# Fitting a nanobody to a charged surface with hydrophobic patches

A charged protein surface is already well served by water, so a binder must replace the hydrogen bonds it displaces while covering whatever hydrophobic surface is available. This site, on a mannosyl-glycoprotein endo-beta-N-acetylglucosamidase-like domain-containing protein from Candidatus Nomurabacteria, mixed acidic and basic side chains with tyrosine, methionine and leucine across helices and loops. No binder described here was ever made or assayed; all structures and effects on binding are predictions.

Target sequence: MSTVPLGPIAQGTLNIVQDSWAPQTVFSQKLNSAYDALALNNNQSGEALMEKVRESKAESIDAYFGSHSVPLEGMGMKMVLEAEKNELDWRLLPAIAMRESTGGKFACKRATHNPFGWGSCKINFKSTEEAIETVARNLGGNNPKTARHYDDKTTLQILHAYNPPSIVPRYASQVLSIMDKIGDENLGAKNITA

Starting nanobody sequence: QVQLVESGGGLVQAGGSLRLSCAASGSTSNIFSMGWYRQAPGKQREVVATSTIGGLTSYADSVKGRFTISRDNDKNTVDLQMNNLKPEDTADYYCRAAVILSSLDRKHYWGQGTQVTVSS

Backbone model:
Amino acid sequence: MSTVPLGPIAQGTLNIVQDSWAPQTVFSQKLNSAYDALALNNNQSGEALMEKVRESKAESIDAYFGSHSVPLEGMGMKMVLEAEKNELDWRLLPAIAMRESTGGKFACKRATHNPFGWGSCKINFKSTEEAIETVARNLGGNNPKTARHYDDKTTLQILHAYNPPSIVPRYASQVLSIMDKIGDENLGAKNITA
Amino acid sequence: QVQLVESGGGLVQAGGSLRLSCAASGSTSNIFSMGWYRQAPGKQREVVATSTIGGLTSYADSVKGRFTISRDNDKNTVDLQMNNLKPEDTADYYCRAAVILSSLDRKHYWGQGTQVTVSS
């Protein structure tokens, strides 16, 4: 009778599929979205849950940076928060930084705090945090000066705009591969499907 | 499918205030962020303000300090309080919801828009 932790949501969500209880259809996507609905609901409990998800993602980024002994270790939470603000995959910024400068190990010599190679290494930043903020805002389509390139784009489209395959043929696939090594896209959200 | 309905637009004198509201209905459990965009005649649509499921907000530089985005989770609404309005704020204002299922699967839903006219 009682379904494991999904009883109320699964029963409500699956009223139209009660005969099929078909987890392989839309089930995992709806359950991951239950986290999203809870966060919208009261702010208080949803924010606490979201903070734990953010922490898991930040830990995964910093573990990846730490395993490569790179200067960007410690920036995981900043990257997670800026990705959230700008509707980016949380793995995108760290993967670009790994591809562009090996996590800051080989950052632009002619530009300060630019581990992303932003502006073809011609842009100086006051801090690594400012670089993260600026790049995230642009890639998310939230800078009017560059929005025509990035607004309303998937991750693949963003990567093609950032470094076209006509210039760097495998750039996007290399960044996507690093994203997979950093972690599962839905890290932290999968725990509610059990 | 998410449906969005805006309200609150109208005519206001420079220096005045308006509050826009956007009500979301349908499959709202998947919404990652909601926001307000605007489009003046002959210009591209631009972001004004966004609010994420985690409570993070962002604003266009041109509206910071004057506009405030807020959510009411019980009503599934997102509001834009617009203060100290200027003639350059005149535009059609659109509510937008982003449903992001994966890095390869995202959908955006738009309202019909509500006109804001700020007279000088």

Residues are numbered sequentially along each chain, without an antibody numbering scheme. In the starting model, the binder's CDR1 and CDR2 gathered around target Glu84, CDR3 reached target Asp152, Thr155 and Glu185, and both CDR1 and CDR3 met target Glu87. This design was the first lead, and each candidate was built from and compared with the current lead.

## Candidate 1

Ile53→Pro + Ser102→Gly was predicted to diminish binding sharply. Ile53 in CDR2 had rested against target Tyr35 and Ala39, while Ser102 in CDR3 only grazed target Glu185. The candidate could not be placed reliably on the target. Proline restricts a backbone and glycine loosens it, so either swap may have disturbed its loop.

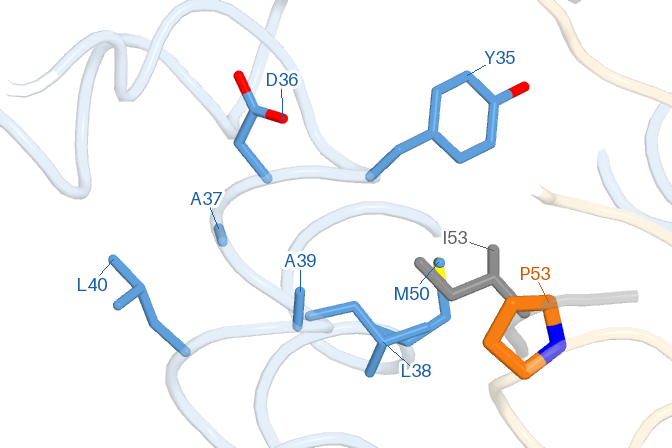
Ile53→Pro near target Tyr35 and Ala39, with the old side chain in gray, the new one in orange and target residues in blue. These views use one predicted model apiece and draw its polar contacts as dashes; the text counts only contacts that most of the models share.

## Candidate 2

Gly54→Tyr was predicted to diminish binding. The backbone of this CDR2 glycine had formed a hydrogen bond with target Arg54. Tyrosine instead lay against target Met50, and the binder shifted, bringing its Ser58 to target Lys85 and its Arg96 into a salt bridge with target Asp151. These gains apparently did not repay the loss of the original fit.

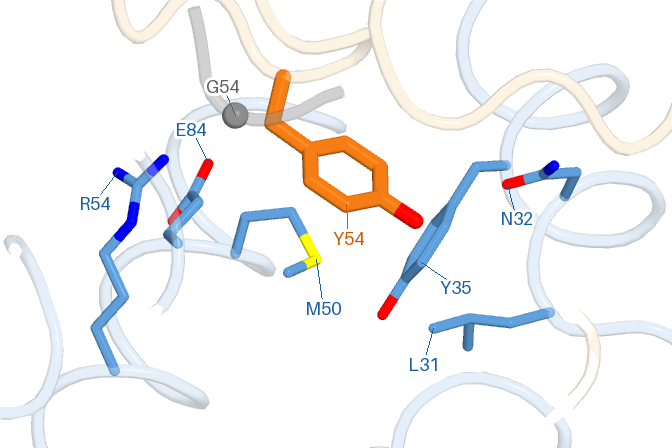
Gly54→Tyr beside target Met50, Arg54 and Glu84.

## Candidate 3

A large predicted drop in binding followed Gly54→Asp + Leu101→Val. Aspartate might seem a natural partner for target Arg54, but the existing bond came from the binder's backbone, and a side chain could have crowded it. Leu101 in CDR3 had made no lasting contact. No dependable complex emerged, and the effects of the two swaps could not be separated.

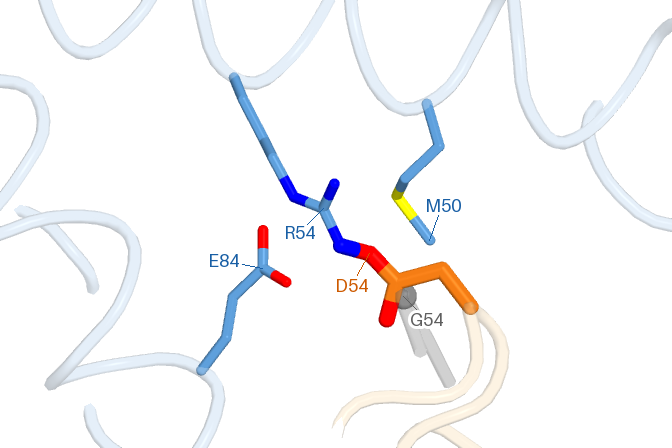
Gly54→Asp among target Met50, Arg54 and Glu84.

## Candidate 4

On its own, Leu56→Tyr was predicted to diminish binding severely. The CDR2 leucine had nestled against Leu81, Glu84 and Lys85 on a target helix, where even the charged residues offer hydrocarbon stems. With tyrosine, the binder found no convincing position. The long, rigid ring and its hydroxyl probably did not fit the space that leucine filled.

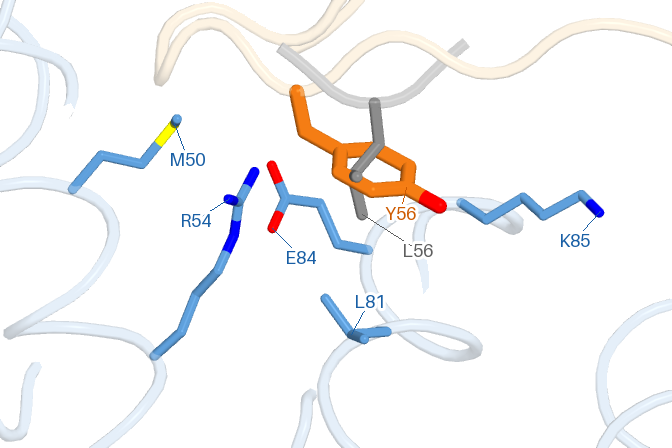
Leu56→Tyr next to target Leu81, Glu84 and Lys85.

## Candidate 5

Arg106→Ala in CDR3 was also predicted to diminish binding, though less drastically. Arginine had hydrogen-bonded to the backbones of target Glu87 and Lys153, whereas alanine merely brushed target Thr154 in a shifted complex. Exposed backbone carbonyls accept hydrogen bonds, and a methyl group has none to donate, which likely explained the loss.

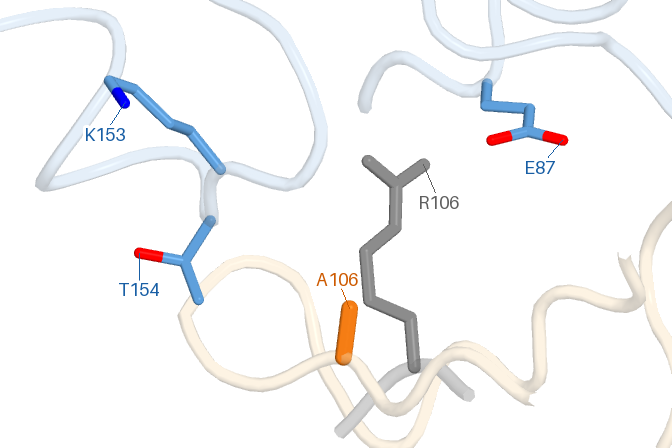
Arg106→Ala near target Glu87, Lys153 and Thr154.

## Candidate 6

Phe32→Trp + Ile53→Leu left predicted binding essentially unchanged. Phe32 in CDR1 had leaned on target Glu84 and Glu87. Tryptophan covered target Tyr35, Met50 and Glu84 and hydrogen-bonded to the Glu84 backbone, something a phenyl ring cannot do. As the binder moved, position 53 traded target Tyr35 and Ala39 for Leu38. A gain may have offset a loss, or both swaps may have been neutral; neither was kept at this stage.

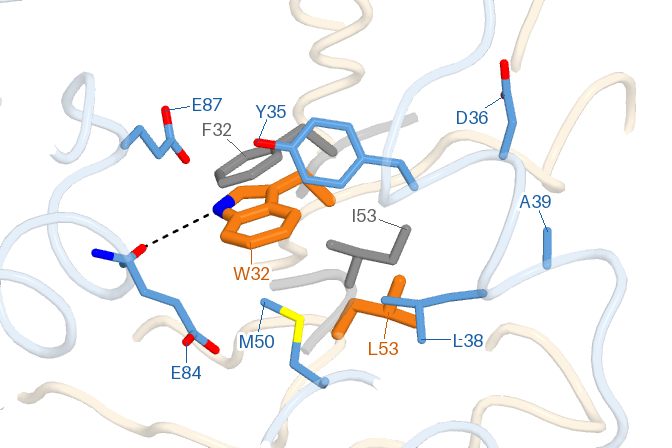
Phe32→Trp + Ile53→Leu with target Tyr35, Leu38, Met50 and Glu84.

## Candidate 7

With Ser33→Ile, predicted binding diminished. The CDR1 serine had donated a hydrogen bond to target Glu87, which isoleucine could only press against. The binder shifted, and its Phe32 lost contact with the same glutamate. Covering a carboxylate while taking away one of its partners is usually costly, and probably was here.

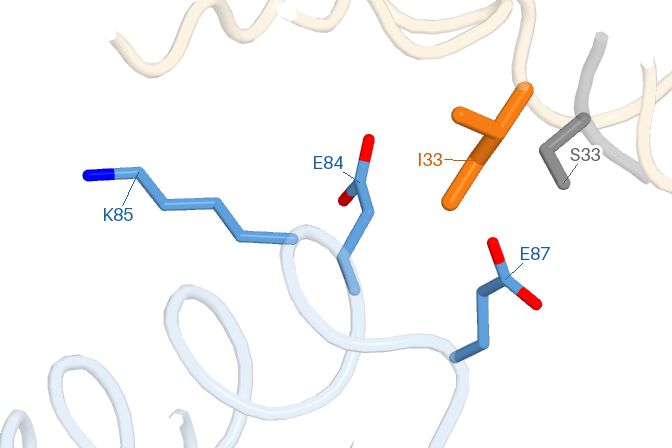
Ser33→Ile beside target Glu84, Lys85 and Glu87.

## Candidate 8

Asn30→Gly made no appreciable difference to predicted binding. This CDR1 asparagine had only skimmed target Gln29 and Asp36, and glycine kept a faint contact with Asp36. The side chain seemed to contribute little at the rim of this interface, and the starting design remained the current lead.

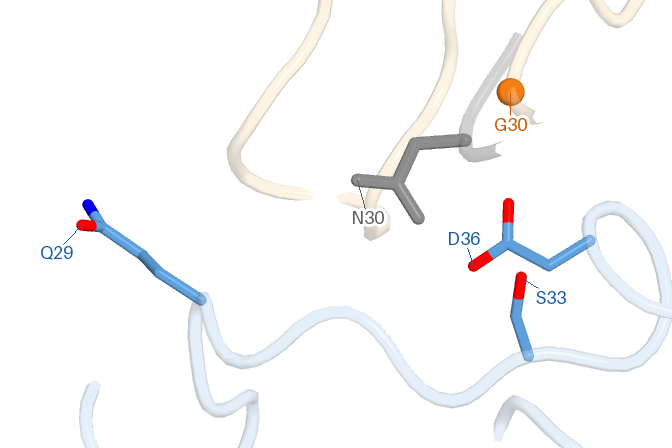
Asn30→Gly near target Gln29 and Asp36.

## Candidate 9

Ser33→Arg + Gly55→Tyr was predicted to diminish binding greatly. The pair replaced the serine bonded to target Glu87 and a CDR2 glycine lying lightly against target Glu47, Arg54 and Glu84. No trustworthy arrangement of the two proteins was found. Both swaps added considerable bulk close to the target, so crowding at either position was plausible.

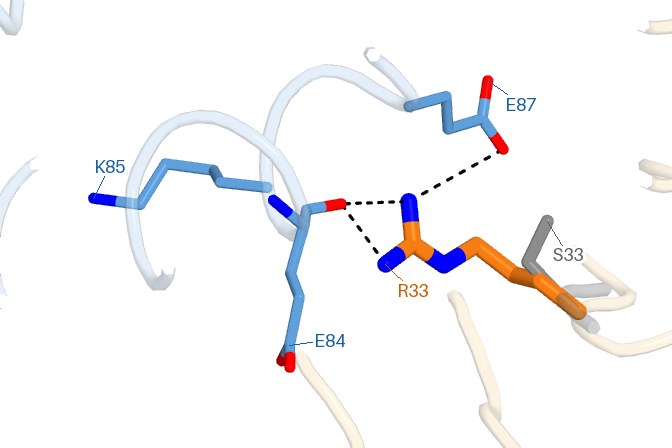
Ser33→Arg with target Glu84, Lys85 and Glu87.

## Candidate 10

Predicted binding held steady with Ser103→Thr in CDR3. Serine had touched target Asp89, formed a backbone-to-backbone hydrogen bond with target Thr155 and bonded through its backbone to target Glu185. In a shifted complex, threonine kept the last of these, hydrogen-bonded to Asp89 and Glu185 through its side chain, and simply rested on Thr155. One polar network apparently replaced another of similar value, and the swap was not adopted.

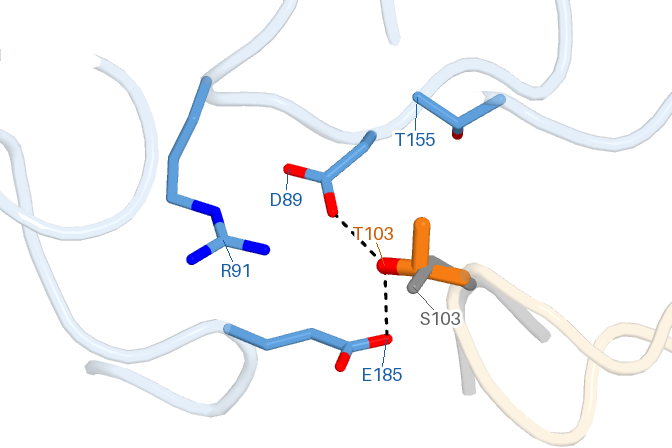
Ser103→Thr among target Asp89, Thr155 and Glu185.

## Candidate 11

Phe32→Arg was predicted to diminish binding. Although phenylalanine had sat against two target glutamates, Glu84 and Glu87, arginine formed a salt bridge with neither and lay on target Tyr35 instead. The binder moved, and its His108 gained a hydrogen bond to Glu87. The result suggested that an aromatic face served this position better than a complementary charge.

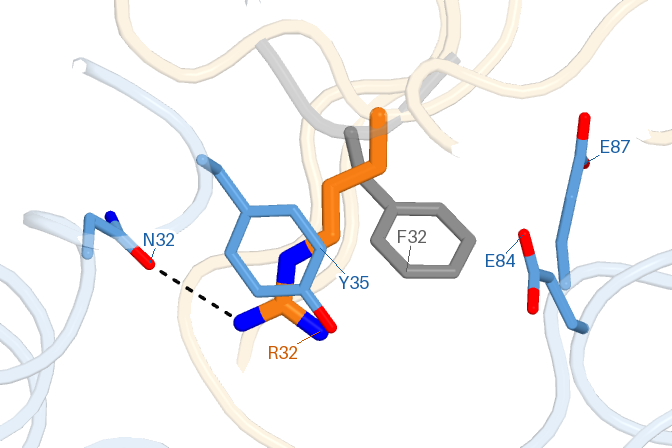
Phe32→Arg near target Tyr35, Glu84 and Glu87.

## Candidate 12

Ser58→Asn was predicted to boost binding. The CDR2 serine had lacked a consistent partner, but the longer asparagine reached target Lys85 and Asn142. The binder also resettled so that its Asp61 formed a salt bridge with target Arg137. A neutral amide suits such polar surroundings, although the benefit may have come partly from the repositioning. This candidate became the current lead.

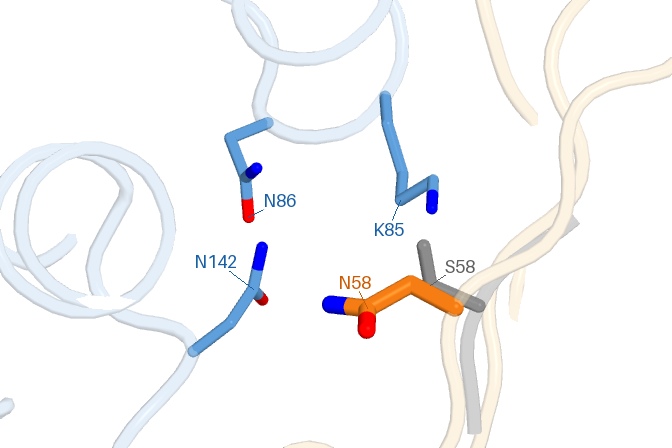
Ser58→Asn beside target Lys85, Asn86 and Asn142.

## Candidate 13

Added to the Asn58 lead, Ser33→Asp + Gly54→Ala was predicted to diminish binding steeply. The candidate yielded no credible complex. Aspartate would have put a negative charge where serine bonded to target Glu87, and alanine added a methyl group where the binder's backbone met target Arg54. Repulsion, crowding or both could have been responsible.

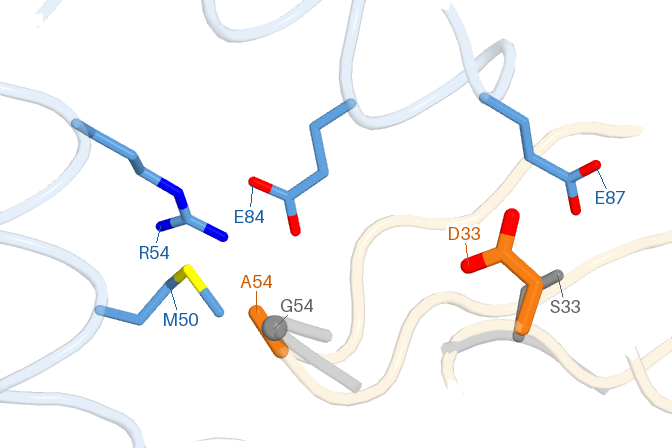
Ser33→Asp + Gly54→Ala near target Arg54, Glu84 and Glu87, with the variant laid onto the earlier design's pose.

## Candidate 14

Ser33→Arg + Leu101→Pro was predicted to diminish binding by a wide margin. Arginine replaced serine's hydrogen bond to target Glu87 with a salt bridge and also bonded to the backbone of target Lys85. However, the binder shifted, its Phe32 left Glu87, and its Asn58 lost both partners, while its Ser103 gained a backbone hydrogen bond to target Thr155. Position 101 had no stable contact before or after, but proline could have reshaped CDR3. Whichever swap was responsible, a new salt bridge did not ensure a better design.

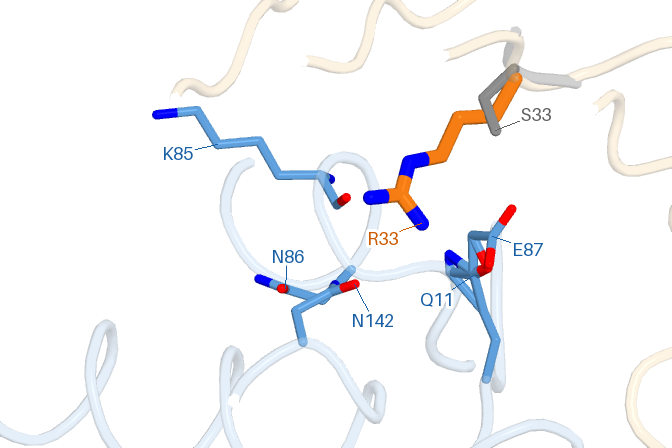
Ser33→Arg near target Lys85 and Glu87, with the old binder laid onto the new pose.

## Candidate 15

For Phe32→Trp + Ser103→Asp, the prediction was a boost in binding. Tryptophan again exchanged the contact with target Glu87 for Tyr35 and Met50, stayed on Glu84 and hydrogen-bonded to its backbone. In the current lead, Ser103 had touched target Asp89 and bonded to target Glu185 through both side chain and backbone. Aspartate kept that backbone bond but turned toward target Thr154 and Thr155, hydrogen-bonding to the side chain and backbone of Thr155. A hydroxyl and a backbone NH are both good donors for a carboxylate.

The accompanying shift cost the binder its Asn58 contacts and its Asp61 salt bridge. Neither swap was tried alone, so the gain belonged to the pair. Both joined Asn58 in the current lead.

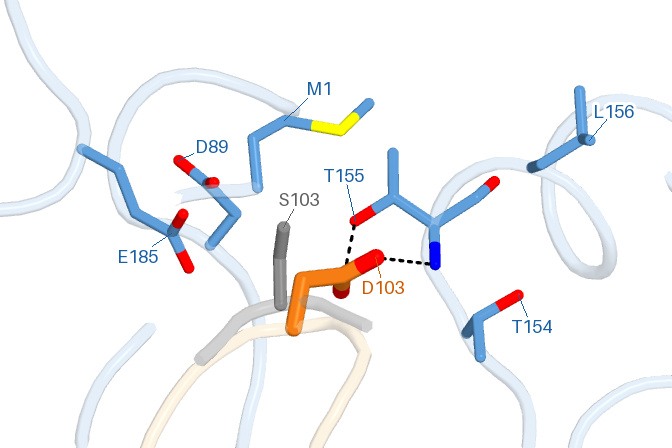
Ser103→Asp with target Asp89, Thr154, Thr155 and Glu185.

## Candidate 16

Ile100→Lys + Asp103→Ser was predicted to diminish binding heavily. Ile100 in CDR3 had lain against target Glu87, yet lysine found no lasting partner despite its opposite charge. The restored serine bonded to target Asp89 and Glu185, giving up aspartate's bonds to Thr155. In the shifted complex, the binder's Ser33, Asn58 and Leu104 picked up contacts, but its Trp32 lost the hydrogen bond to target Glu84. Either swap could have driven the decline, and the lead was retained.

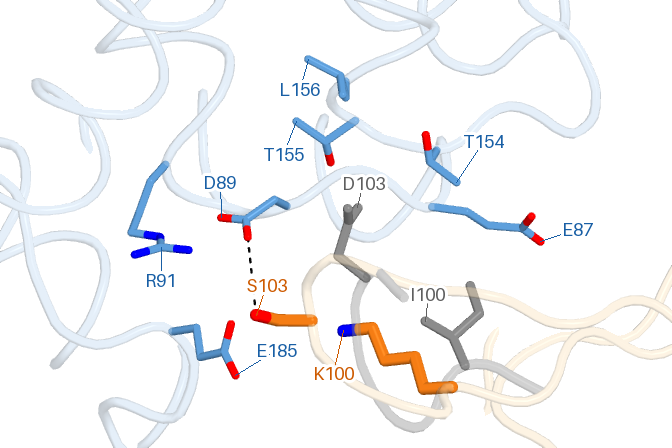
Ile100→Lys + Asp103→Ser near target Glu87, Asp89, Thr155 and Glu185.

## What this target wants from a binder

The best design was candidate 15, carrying Phe32→Trp + Ser58→Asn + Ser103→Asp. Its interface was modelled with confidence, and its predicted binding was far stronger than that of the starting nanobody.

Final nanobody sequence: QVQLVESGGGLVQAGGSLRLSCAASGSTSNIWSMGWYRQAPGKQREVVATSTIGGLTNYADSVKGRFTISRDNDKNTVDLQMNNLKPEDTADYYCRAAVILSDLDRKHYWGQGTQVTVSS

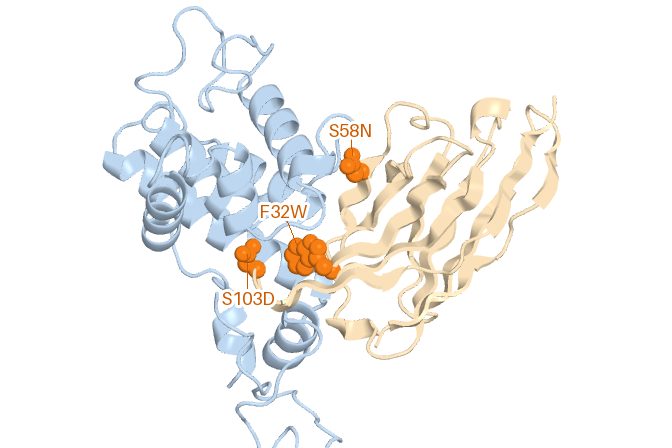
The whole final complex, with the target in pale blue, the binder in pale orange and the side chains that differ from the start as orange spheres.

Along the target's helices, the predictions favored well-fitted hydrophobic groups: an aromatic residue at binder position 32, an aliphatic one at 53 near target Tyr35, and leucine at 56. Glycine at 54 preserved a backbone bond to target Arg54, while binder Thr52 bonded to target Glu84.

Around target Glu87, the favored arrangement combined a small hydroxyl at binder position 33, Ile100 against the side chain, a salt bridge from Arg96 and Arg106 reaching the target backbone. Binder Arg96 and His108 also engaged target Asp152, though neither was varied. Position 103 accepted small polar residues, with aspartate favored in combination with Trp32. Asparagine was preferred at 58, even though its contacts did not persist in the final model.

The predictions argued against tyrosine at 54 or 56, arginine at 32, isoleucine at 33 and alanine at 106. Charges at 33 or 100, smaller side chains at 54 and prolines at 53 or 101 also fared poorly, but only ever alongside another swap. Overall, the models favored close fit and well-placed hydrogen bonds over simply adding positive charge opposite the target's acidic residues.